# Side-chain replacements in a minibinder against an FCP1 homology domain

This site on the FCP1 homology domain-containing protein from Hydrogenophaga sp. mixes aromatic and aliphatic side chains with acidic ones. A binder has to cover the nonpolar surface while leaving the neighboring carboxylates either water or a polar partner. The starting design, a 67-residue minibinder, meets the site with two helices.

Target sequence: MRALKGELCQAEKRRLGGPMDESAKEESPLNLLPLPLVTVFLDFDGVLHPLGAPTERLFERADVLELTLKELPNVEVVVSSTWAAYHSLAHIREFLEVWPTLYERVVGVTAQCRQLPSHYPEVPSRETQCRDWLIANKRSLLHWCAIDDERLNFLTHERVIYTNSKKGFTACDAHRLRELIHTLRLG

Starting binder: MTPEEEMQRQFRFFKQAYEEFRRAKAELKAAGGDDEDLIAALARARRRYIERLRRFARAQQRFMRSQ

Backbone model:
Amino acid sequence: MRALKGELCQAEKRRLGGPMDESAKEESPLNLLPLPLVTVFLDFDGVLHPLGAPTERLFERADVLELTLKELPNVEVVVSSTWAAYHSLAHIREFLEVWPTLYERVVGVTAQCRQLPSHYPEVPSRETQCRDWLIANKRSLLHWCAIDDERLNFLTHERVIYTNSKKGFTACDAHRLRELIHTLRLG
Amino acid sequence: MTPEEEMQRQFRFFKQAYEEFRRAKAELKAAGGDDEDLIAALARARRRYIERLRRFARAQQRFMRSQ
Repeated sequence: MRALKGELCQAEKRRLGGPMDESAKEESPLNLLPLPLVTVFLDFDGVLHPLGAPTERLFERADVLELTLKELPNVEVVVSSTWAAYHSLAHIREFLEVWPTLYERVVGVTAQCRQLPSHYPEVPSRETQCRDWLIANKRSLLHWCAIDDERLNFLTHERVIYTNSKKGFTACDAHRLRELIHTLRLG
Repeated sequence: MTPEEEMQRQFRFFKQAYEEFRRAKAELKAAGGDDEDLIAALARARRRYIERLRRFARAQQRFMRSQ
């Protein structure tokens, strides 16, 4: 497993907690509190497209996520996909530039182990990878969630929007994401 | 051609399409955003970029399965 090294000091400099705009903030019982930054960990396969999708359907669900993010102020995205084992943040952003809101929100990738299969016992769970990113980048452990199709990737299931891997991210998942982020901001 | 070599080849095609897309965006913006020929050119560049992204993603999936 590759541990974080001094090369990831740049990730610490990427704290992109944008200022909260009280006029853009969702309805809050306490209206006096700023809108907290929420970190969304984003998988690709089974989320941005169905697993087993033909070539012409790859990334087809990114349109749904793009529209959803336009509705969600003060949300950042961190890519938790195994794609991050093979591509830099800069390349990941290049893959997403046709979805401008998603592109602007992607601020990081989780640390990955390229040489071991994901089921191998020495590979940290995806949830561990997400929490390690939050800690390394000084983000809230209270205000995070994930979008993923694989229940085995997480233990804290209430923080995860699990997609149906045969459909990818749907409008129903978008509704669940909006509700989860609202709930997280109440804690 | 190995799956890795094919993935690398498809990445180069993607980069070419990505740069064309960035150029078409910049040209339309520099022209003020309402030039019909440049709008059409951006639309074509966007379609090519998405097609190349998809082909690259498929080649990457094949490479990852070969590991």

All structures and effects described here come from computational evaluation of the interface, not from experiment. Each mutant is compared with its parent, the best design up to that point. Replacements are always in the binder, and target residues are labeled as such.

## p.Phe14Leu + p.Leu53Ile + p.Arg58Lys

In helix 1, Phe14 lies against target Glu94 and Phe95. In helix 2, Leu53 contacts target Phe59, Phe95 and Trp99, while Arg58 touches target Leu58 and hydrogen-bonds to target Thr55 and the Ala53 backbone. The mutant is predicted to diminish binding greatly.

Leu14 loses target Glu94 and Ile53 loses target Trp99, whereas Lys58 keeps the backbone bond. Poorer nonpolar packing is a plausible cause, though no single replacement can be blamed.

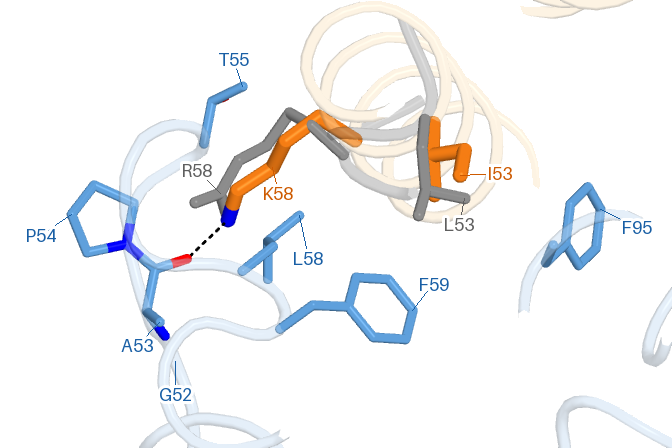
p.Arg58Lys and p.Leu53Ile near target Ala53, Thr55, Phe59 and Phe95, with old side chains gray, new ones orange and target residues blue. These views use one predicted model apiece and draw its polar contacts as dashes; some don't hold up in repeat predictions, and the text doesn't count them.

## p.Phe14Trp

Phe14, resting on target Glu94 and Phe95, is now replaced alone by a larger aromatic residue. Predicted binding is about the same. Trp14 touches the same residues, suggesting that the extra ring finds little more to cover.

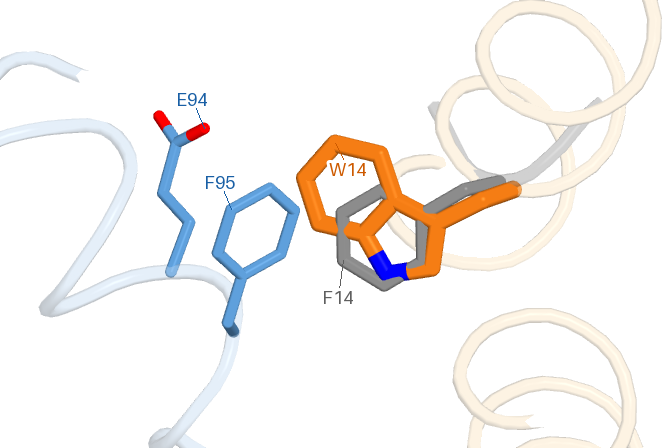
p.Phe14Trp beside target Glu94 and Phe95.

## p.Phe56His

Phe56 in helix 2 sits against target His87 and Phe95. Histidine here is predicted to destabilize the complex. It still contacts target Phe95 but trades packing against target His87 for a hydrogen bond, which probably does not repay the cost of removing water from a polar ring.

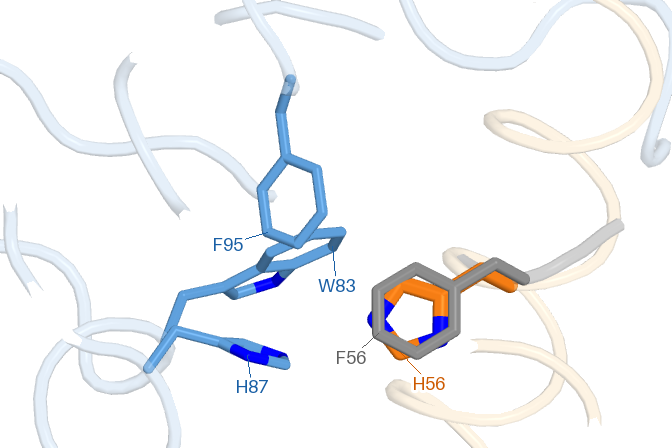
p.Phe56His among target Trp83, His87 and Phe95.

## p.Gln60Phe

One helical turn further along, Gln60 contacts target Trp83 and His87 and hydrogen-bonds to the latter. The replacement is predicted to boost binding, and this mutant becomes the parent.

Phe60 gives up the hydrogen bond but keeps both neighbors and adds target Tyr86. Elsewhere, binder Arg46 settles against target Val98. A phenyl ring likely complements the aromatic patch better than a polar amide does.

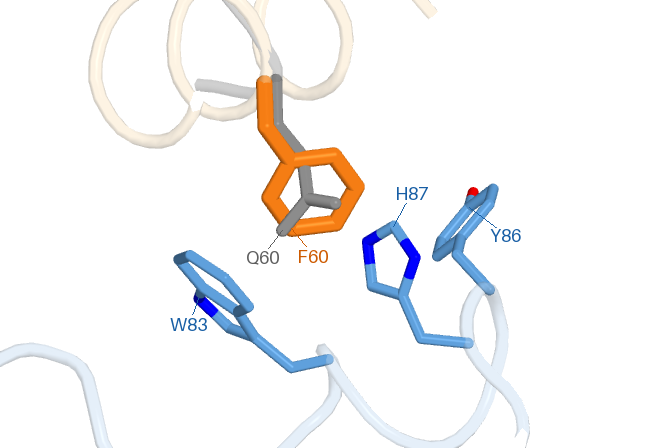
p.Gln60Phe with target Trp83, Tyr86 and His87.

## p.Arg58Gln

Arg58 lies along target Thr55 and Leu58, bonding to target Thr55 and the Ala53 backbone. Glutamine leaves the predicted stability essentially unchanged and is not adopted. Gln58 retains only the interactions with target Thr55, so the positive charge appears to contribute little.

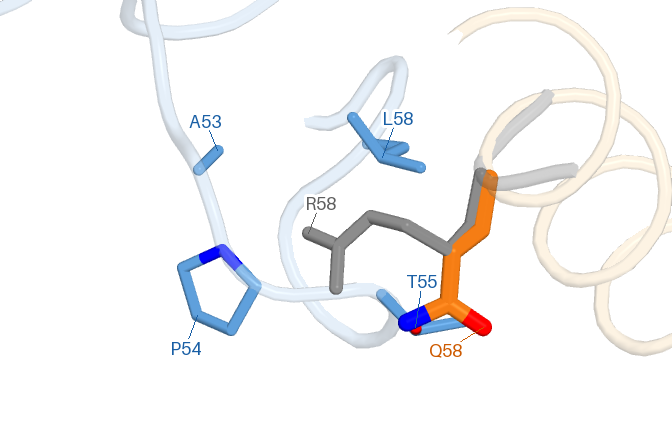
p.Arg58Gln near target Ala53, Thr55 and Leu58.

## p.Lys25Arg + p.Tyr49Arg + p.Leu53Ile

Lys25 in helix 1 forms a salt bridge with target Glu97. Tyr49 in helix 2 touches target Val98 and bonds to the backbone of target Glu94 and Glu97, while Leu53 meets target Phe59, Phe95 and Trp99. Together, the replacements are predicted to destabilize the complex severely.

The binder cannot be placed reliably, so its new contacts are unknown. A charge beside target Val98, or a β-branched side chain at position 53, may disturb the nonpolar center of the interface.

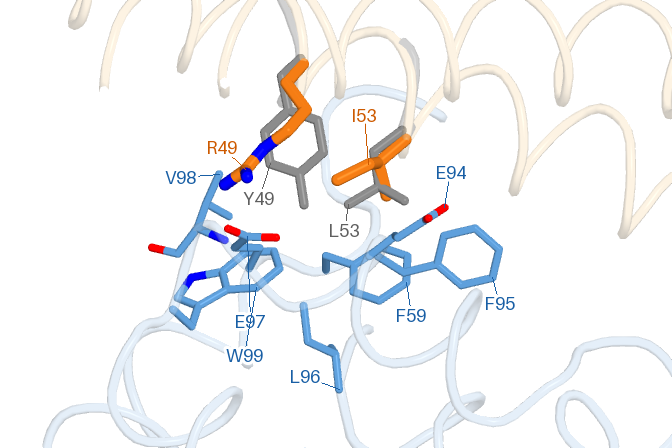
p.Tyr49Arg and p.Leu53Ile overlaid on the parent's pose, with target Phe59, Phe95, Val98 and Trp99.

## p.Arg58Leu

This replacement removes the group through which Arg58 bonds to target Ala53 and Thr55. No appreciable change in binding is predicted. The new leucine only grazes target Thr55 and Leu58, which suggests that the position is peripheral.

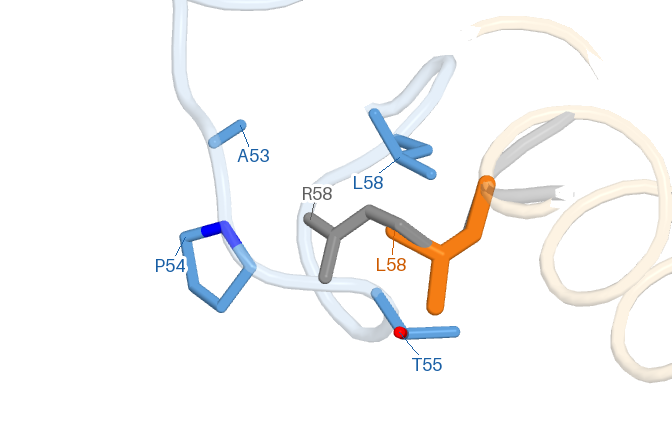
p.Arg58Leu beside target Ala53, Thr55 and Leu58.

## p.Phe14Tyr + p.Tyr49Met + p.Met64Thr

In the parent, Phe14 contacts target Glu94 and Phe95, Tyr49 engages target Val98 and the nearby backbone, and Met64, late in helix 2, leans on target Tyr86. This combination is predicted to diminish binding sharply.

Tyr14 gains hydrogen bonds to the backbone of target Glu94 and Phe95. Met49 keeps only target Val98, and Thr64 has no lasting partner. Lost packing or the cost of burying a hydroxyl may outweigh the new bonds, but these effects cannot be separated.

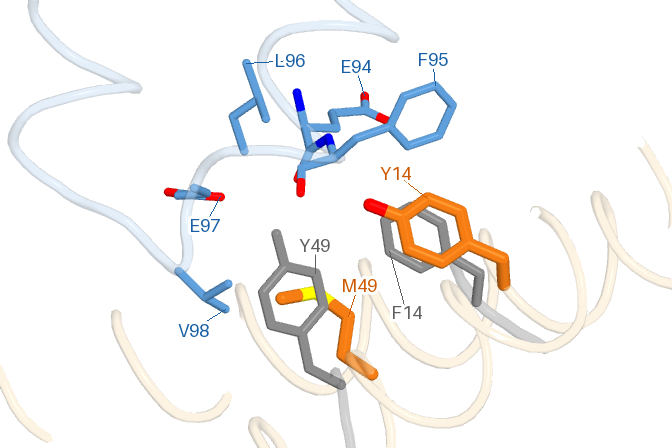
p.Tyr49Met and p.Phe14Tyr around target Glu94, Phe95 and Val98.

## p.Arg46Met + p.Tyr49Trp + p.Phe60Ile

Along helix 2, Arg46 and Tyr49 both touch target Val98, and Phe60 covers target Trp83, Tyr86 and His87. The mutant is predicted to destabilize the complex markedly, and no dependable binding geometry emerges. Crowding by tryptophan, loss of the arginine charge and poorer coverage by isoleucine are all possible causes.

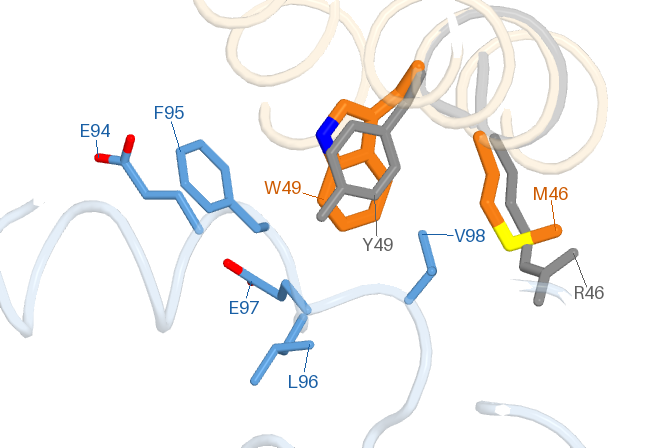
p.Tyr49Trp and p.Arg46Met superimposed on the parent's pose, near target Phe95, Glu97 and Val98.

## p.Arg58Lys

Arg58, the partner of target Ala53, Thr55 and Leu58, gives way to another cation. Predicted binding stays level. Lys58 keeps the bond to the target Ala53 backbone and the contact with target Leu58. This tolerance suggests that the first mutant suffers from p.Phe14Leu, p.Leu53Ile or both.

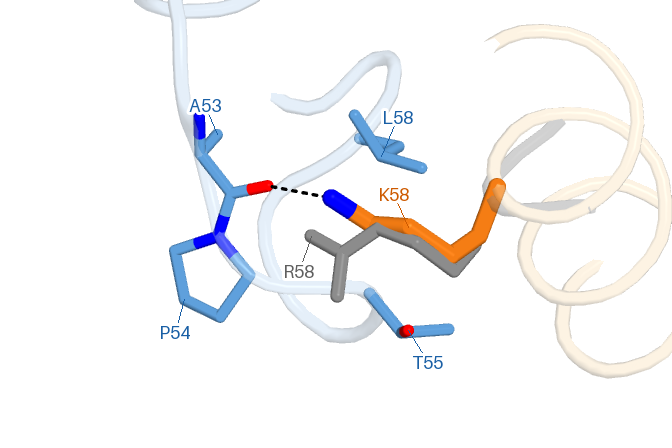
p.Arg58Lys with target Ala53, Thr55 and Leu58.

## p.Lys25Arg + p.Tyr49Phe + p.Gln61Leu

Lys25 pairs with target Glu97, and Tyr49 touches target Val98 while bonding to the backbone of target Glu94 and Glu97. Gln61 in helix 2 only brushes target Asp45, His49 and Leu58. The set is predicted to stabilize the complex, and all three replacements pass into the new parent.

Arg25 keeps the salt bridge and also lies against target Glu97. Phe49 loses the backbone bonds but contacts target Phe95 as well as Val98, while Leu61 remains marginal. Added packing may explain the gain, although no replacement is tested alone.

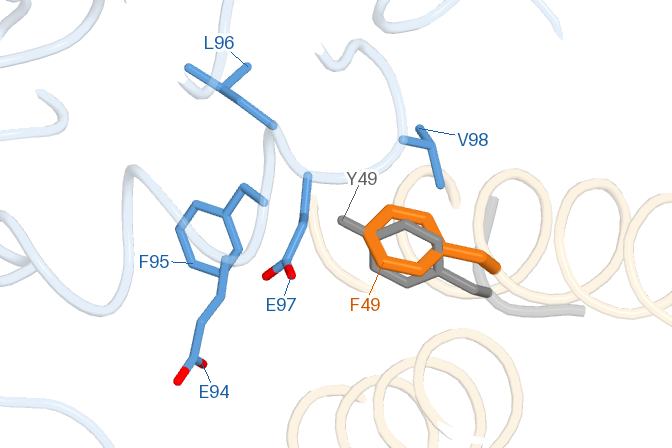
p.Tyr49Phe near target Glu94, Phe95, Glu97 and Val98.

## p.Leu61Tyr

Leu61 makes only glancing contact with target Asp45, Leu58 and Trp83. With tyrosine, the complex is predicted to be about as stable, so leucine stays. Tyr61 rests against all three and hydrogen-bonds to target Asp45, His49 and Trp83. These richer contacts do not explain the flat result, though desolvation may offset them.

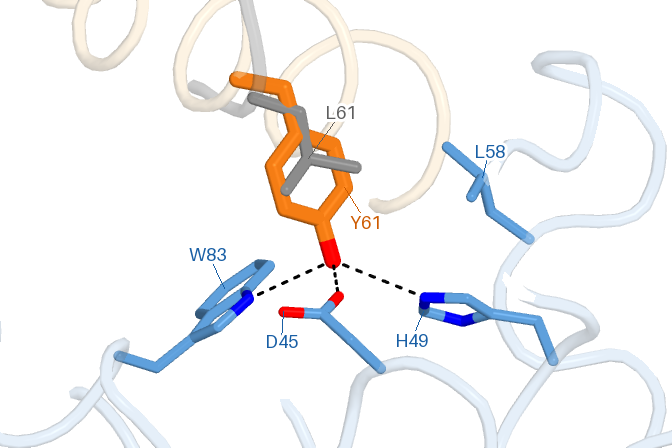
p.Leu61Tyr among target Asp45, His49, Leu58 and Trp83.

## p.Gln8Ile

Gln8, early in helix 1, has no persistent contact with the target. The replacement is predicted to be neutral for binding. Ile8 finds no partner either, so its nonpolar surface presumably goes unused.

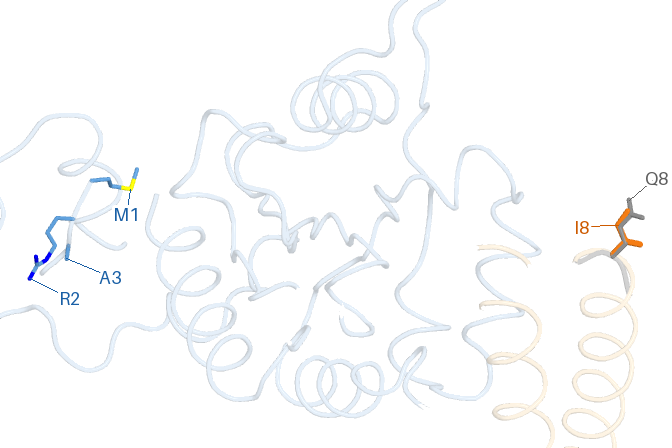
p.Gln8Ile shown with target Met1, Arg2 and Ala3.

## p.Tyr18Arg

Tyr18 in helix 1 lies across target Glu94 and Glu97 and hydrogen-bonds to the latter. Arginine makes little difference to predicted binding, and the parent is retained. Arg18 forms salt bridges with both glutamates. Binder Lys15, Arg22 and Arg25 already pair with these acids, so another cation may add little.

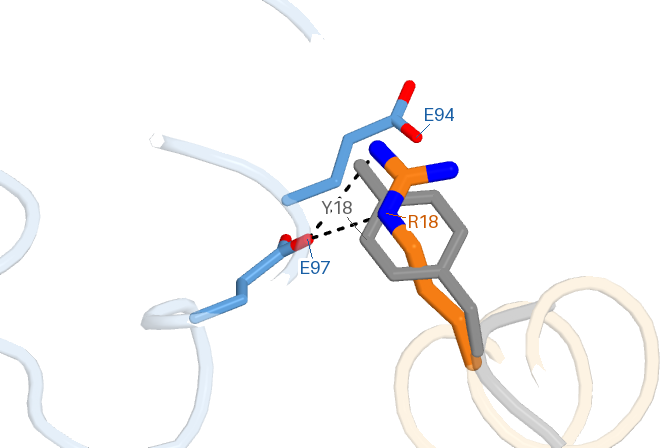
p.Tyr18Arg beside target Glu94 and Glu97.

## p.Arg58Gln in the Phe49-containing parent

In this parent, Arg58 only hydrogen-bonds to target Thr55. Predicted stability holds steady with glutamine. Gln58 preserves the bond and rests against the same threonine, so an amide seems to serve equally well.

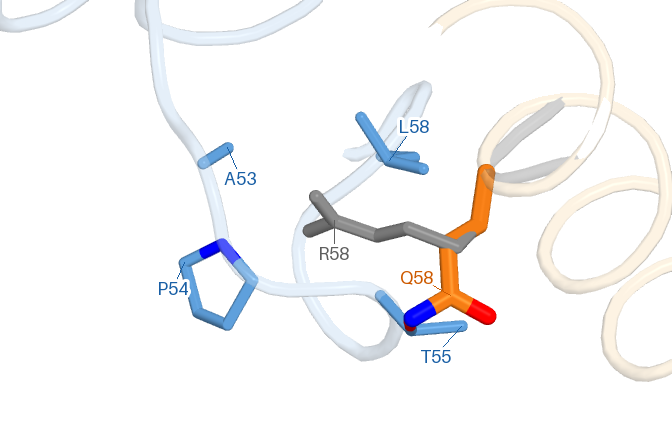
p.Arg58Gln next to target Pro54, Thr55 and Leu58.

## p.Arg25Lys + p.Arg54Val + p.Phe56Lys

Arg25 pairs with target Glu97, and Phe56 contacts target His87 and Phe95. Arg54 in helix 2 runs along target Thr55, Glu56 and Leu58, bonding to the backbone of the latter two. These replacements are predicted to diminish binding drastically.

The modeled arrangement is too uncertain to assign contacts. Valine cannot reproduce arginine's side-chain hydrogen bonds, and Lys56 would bring a charge to an aromatic surface. Either could contribute.

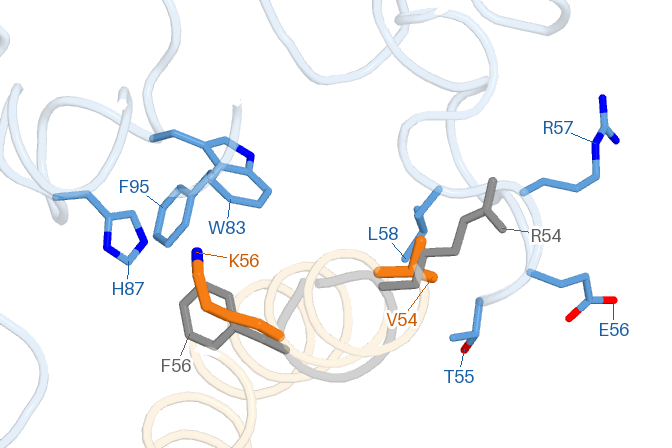
p.Arg54Val and p.Phe56Lys overlaid on the parent's pose, with target Glu56, Leu58, His87 and Phe95.

## p.Ile50Ala + p.Arg54Tyr + p.Leu61Lys

Ile50 in helix 2 touches target Val98, Arg54 bonds to the backbone of target Glu56 and Leu58, and Leu61 skims target Asp45, Leu58 and Trp83. The combination is predicted to destabilize the complex greatly.

No trustworthy placement of the binder results. Alanine may leave a gap over target Val98, and tyrosine may fit poorly where arginine meets the backbone, but a role for Lys61 is not excluded.

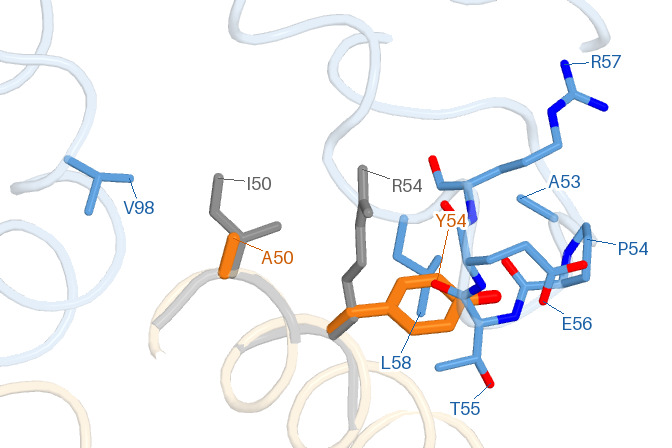
p.Arg54Tyr and p.Ile50Ala superimposed on the parent's pose, near target Thr55, Glu56, Leu58 and Val98.

## p.Phe14Trp in the Phe49-containing parent

Phe14 still lies on target Glu94 and Phe95. Tryptophan is predicted to leave binding much as it is, and phenylalanine stays. Trp14 keeps the same partners, again suggesting that a phenyl ring is large enough.

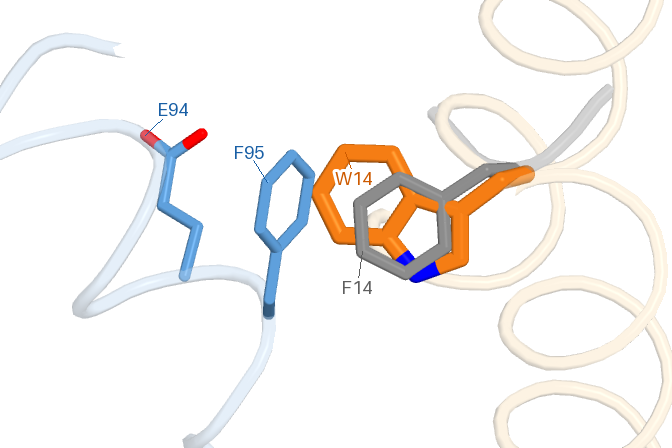
p.Phe14Trp against target Glu94 and Phe95.

## Best design: p.Lys25Arg + p.Tyr49Phe + p.Gln60Phe + p.Gln61Leu

Relative to the starting design, these four replacements are predicted to boost binding greatly, and the interface is modeled with confidence.

Final binder: MTPEEEMQRQFRFFKQAYEEFRRARAELKAAGGDDEDLIAALARARRRFIERLRRFARAFLRFMRSQ

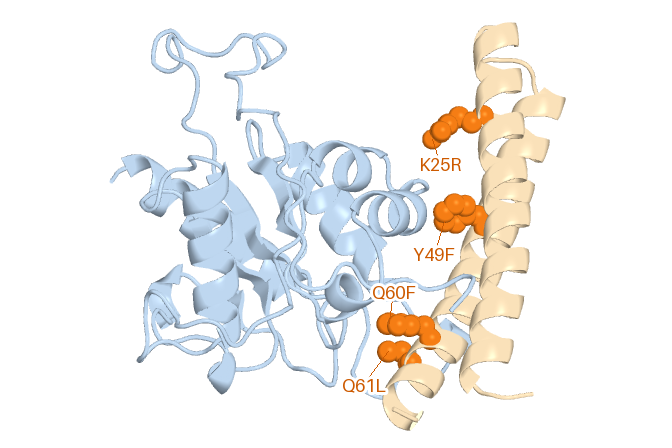
The whole final complex, with the target pale blue, the binder pale orange and side chains that differ from the start as orange spheres.

## What the target asks of a binder

The predictions favor a nonpolar center, with binder Phe11, Phe14, Phe21, Phe49, Ile50, Leu53 and Phe56 covering the surface around target Phe95 and Val98. They also favor phenylalanine at position 60, against target Trp83, Tyr86 and His87, with binder Phe63 and Met64 alongside. The clearest evidence comes from positions 56 and 60, where single replacements show a phenyl ring outperforming a polar, hydrogen-bonding side chain.

Around this center, the favored design pairs binder Lys15, Arg22, Arg25 and Arg46 with target Glu94, Glu97 and Asp63, and keeps Arg54 on the target backbone. Binder positions 8, 18, 58 and 61 tolerate the single replacements tried, and position 14 accepts tryptophan. Extra hydrogen bonds or salt bridges do not by themselves improve predicted binding.

The predictions argue against polar or charged residues at position 56. With less certainty, because these replacements occur only in combinations, they also disfavor arginine, methionine or tryptophan at 49, isoleucine at 53 or 60, smaller side chains at 14, 50 or 64, and the loss of Arg54.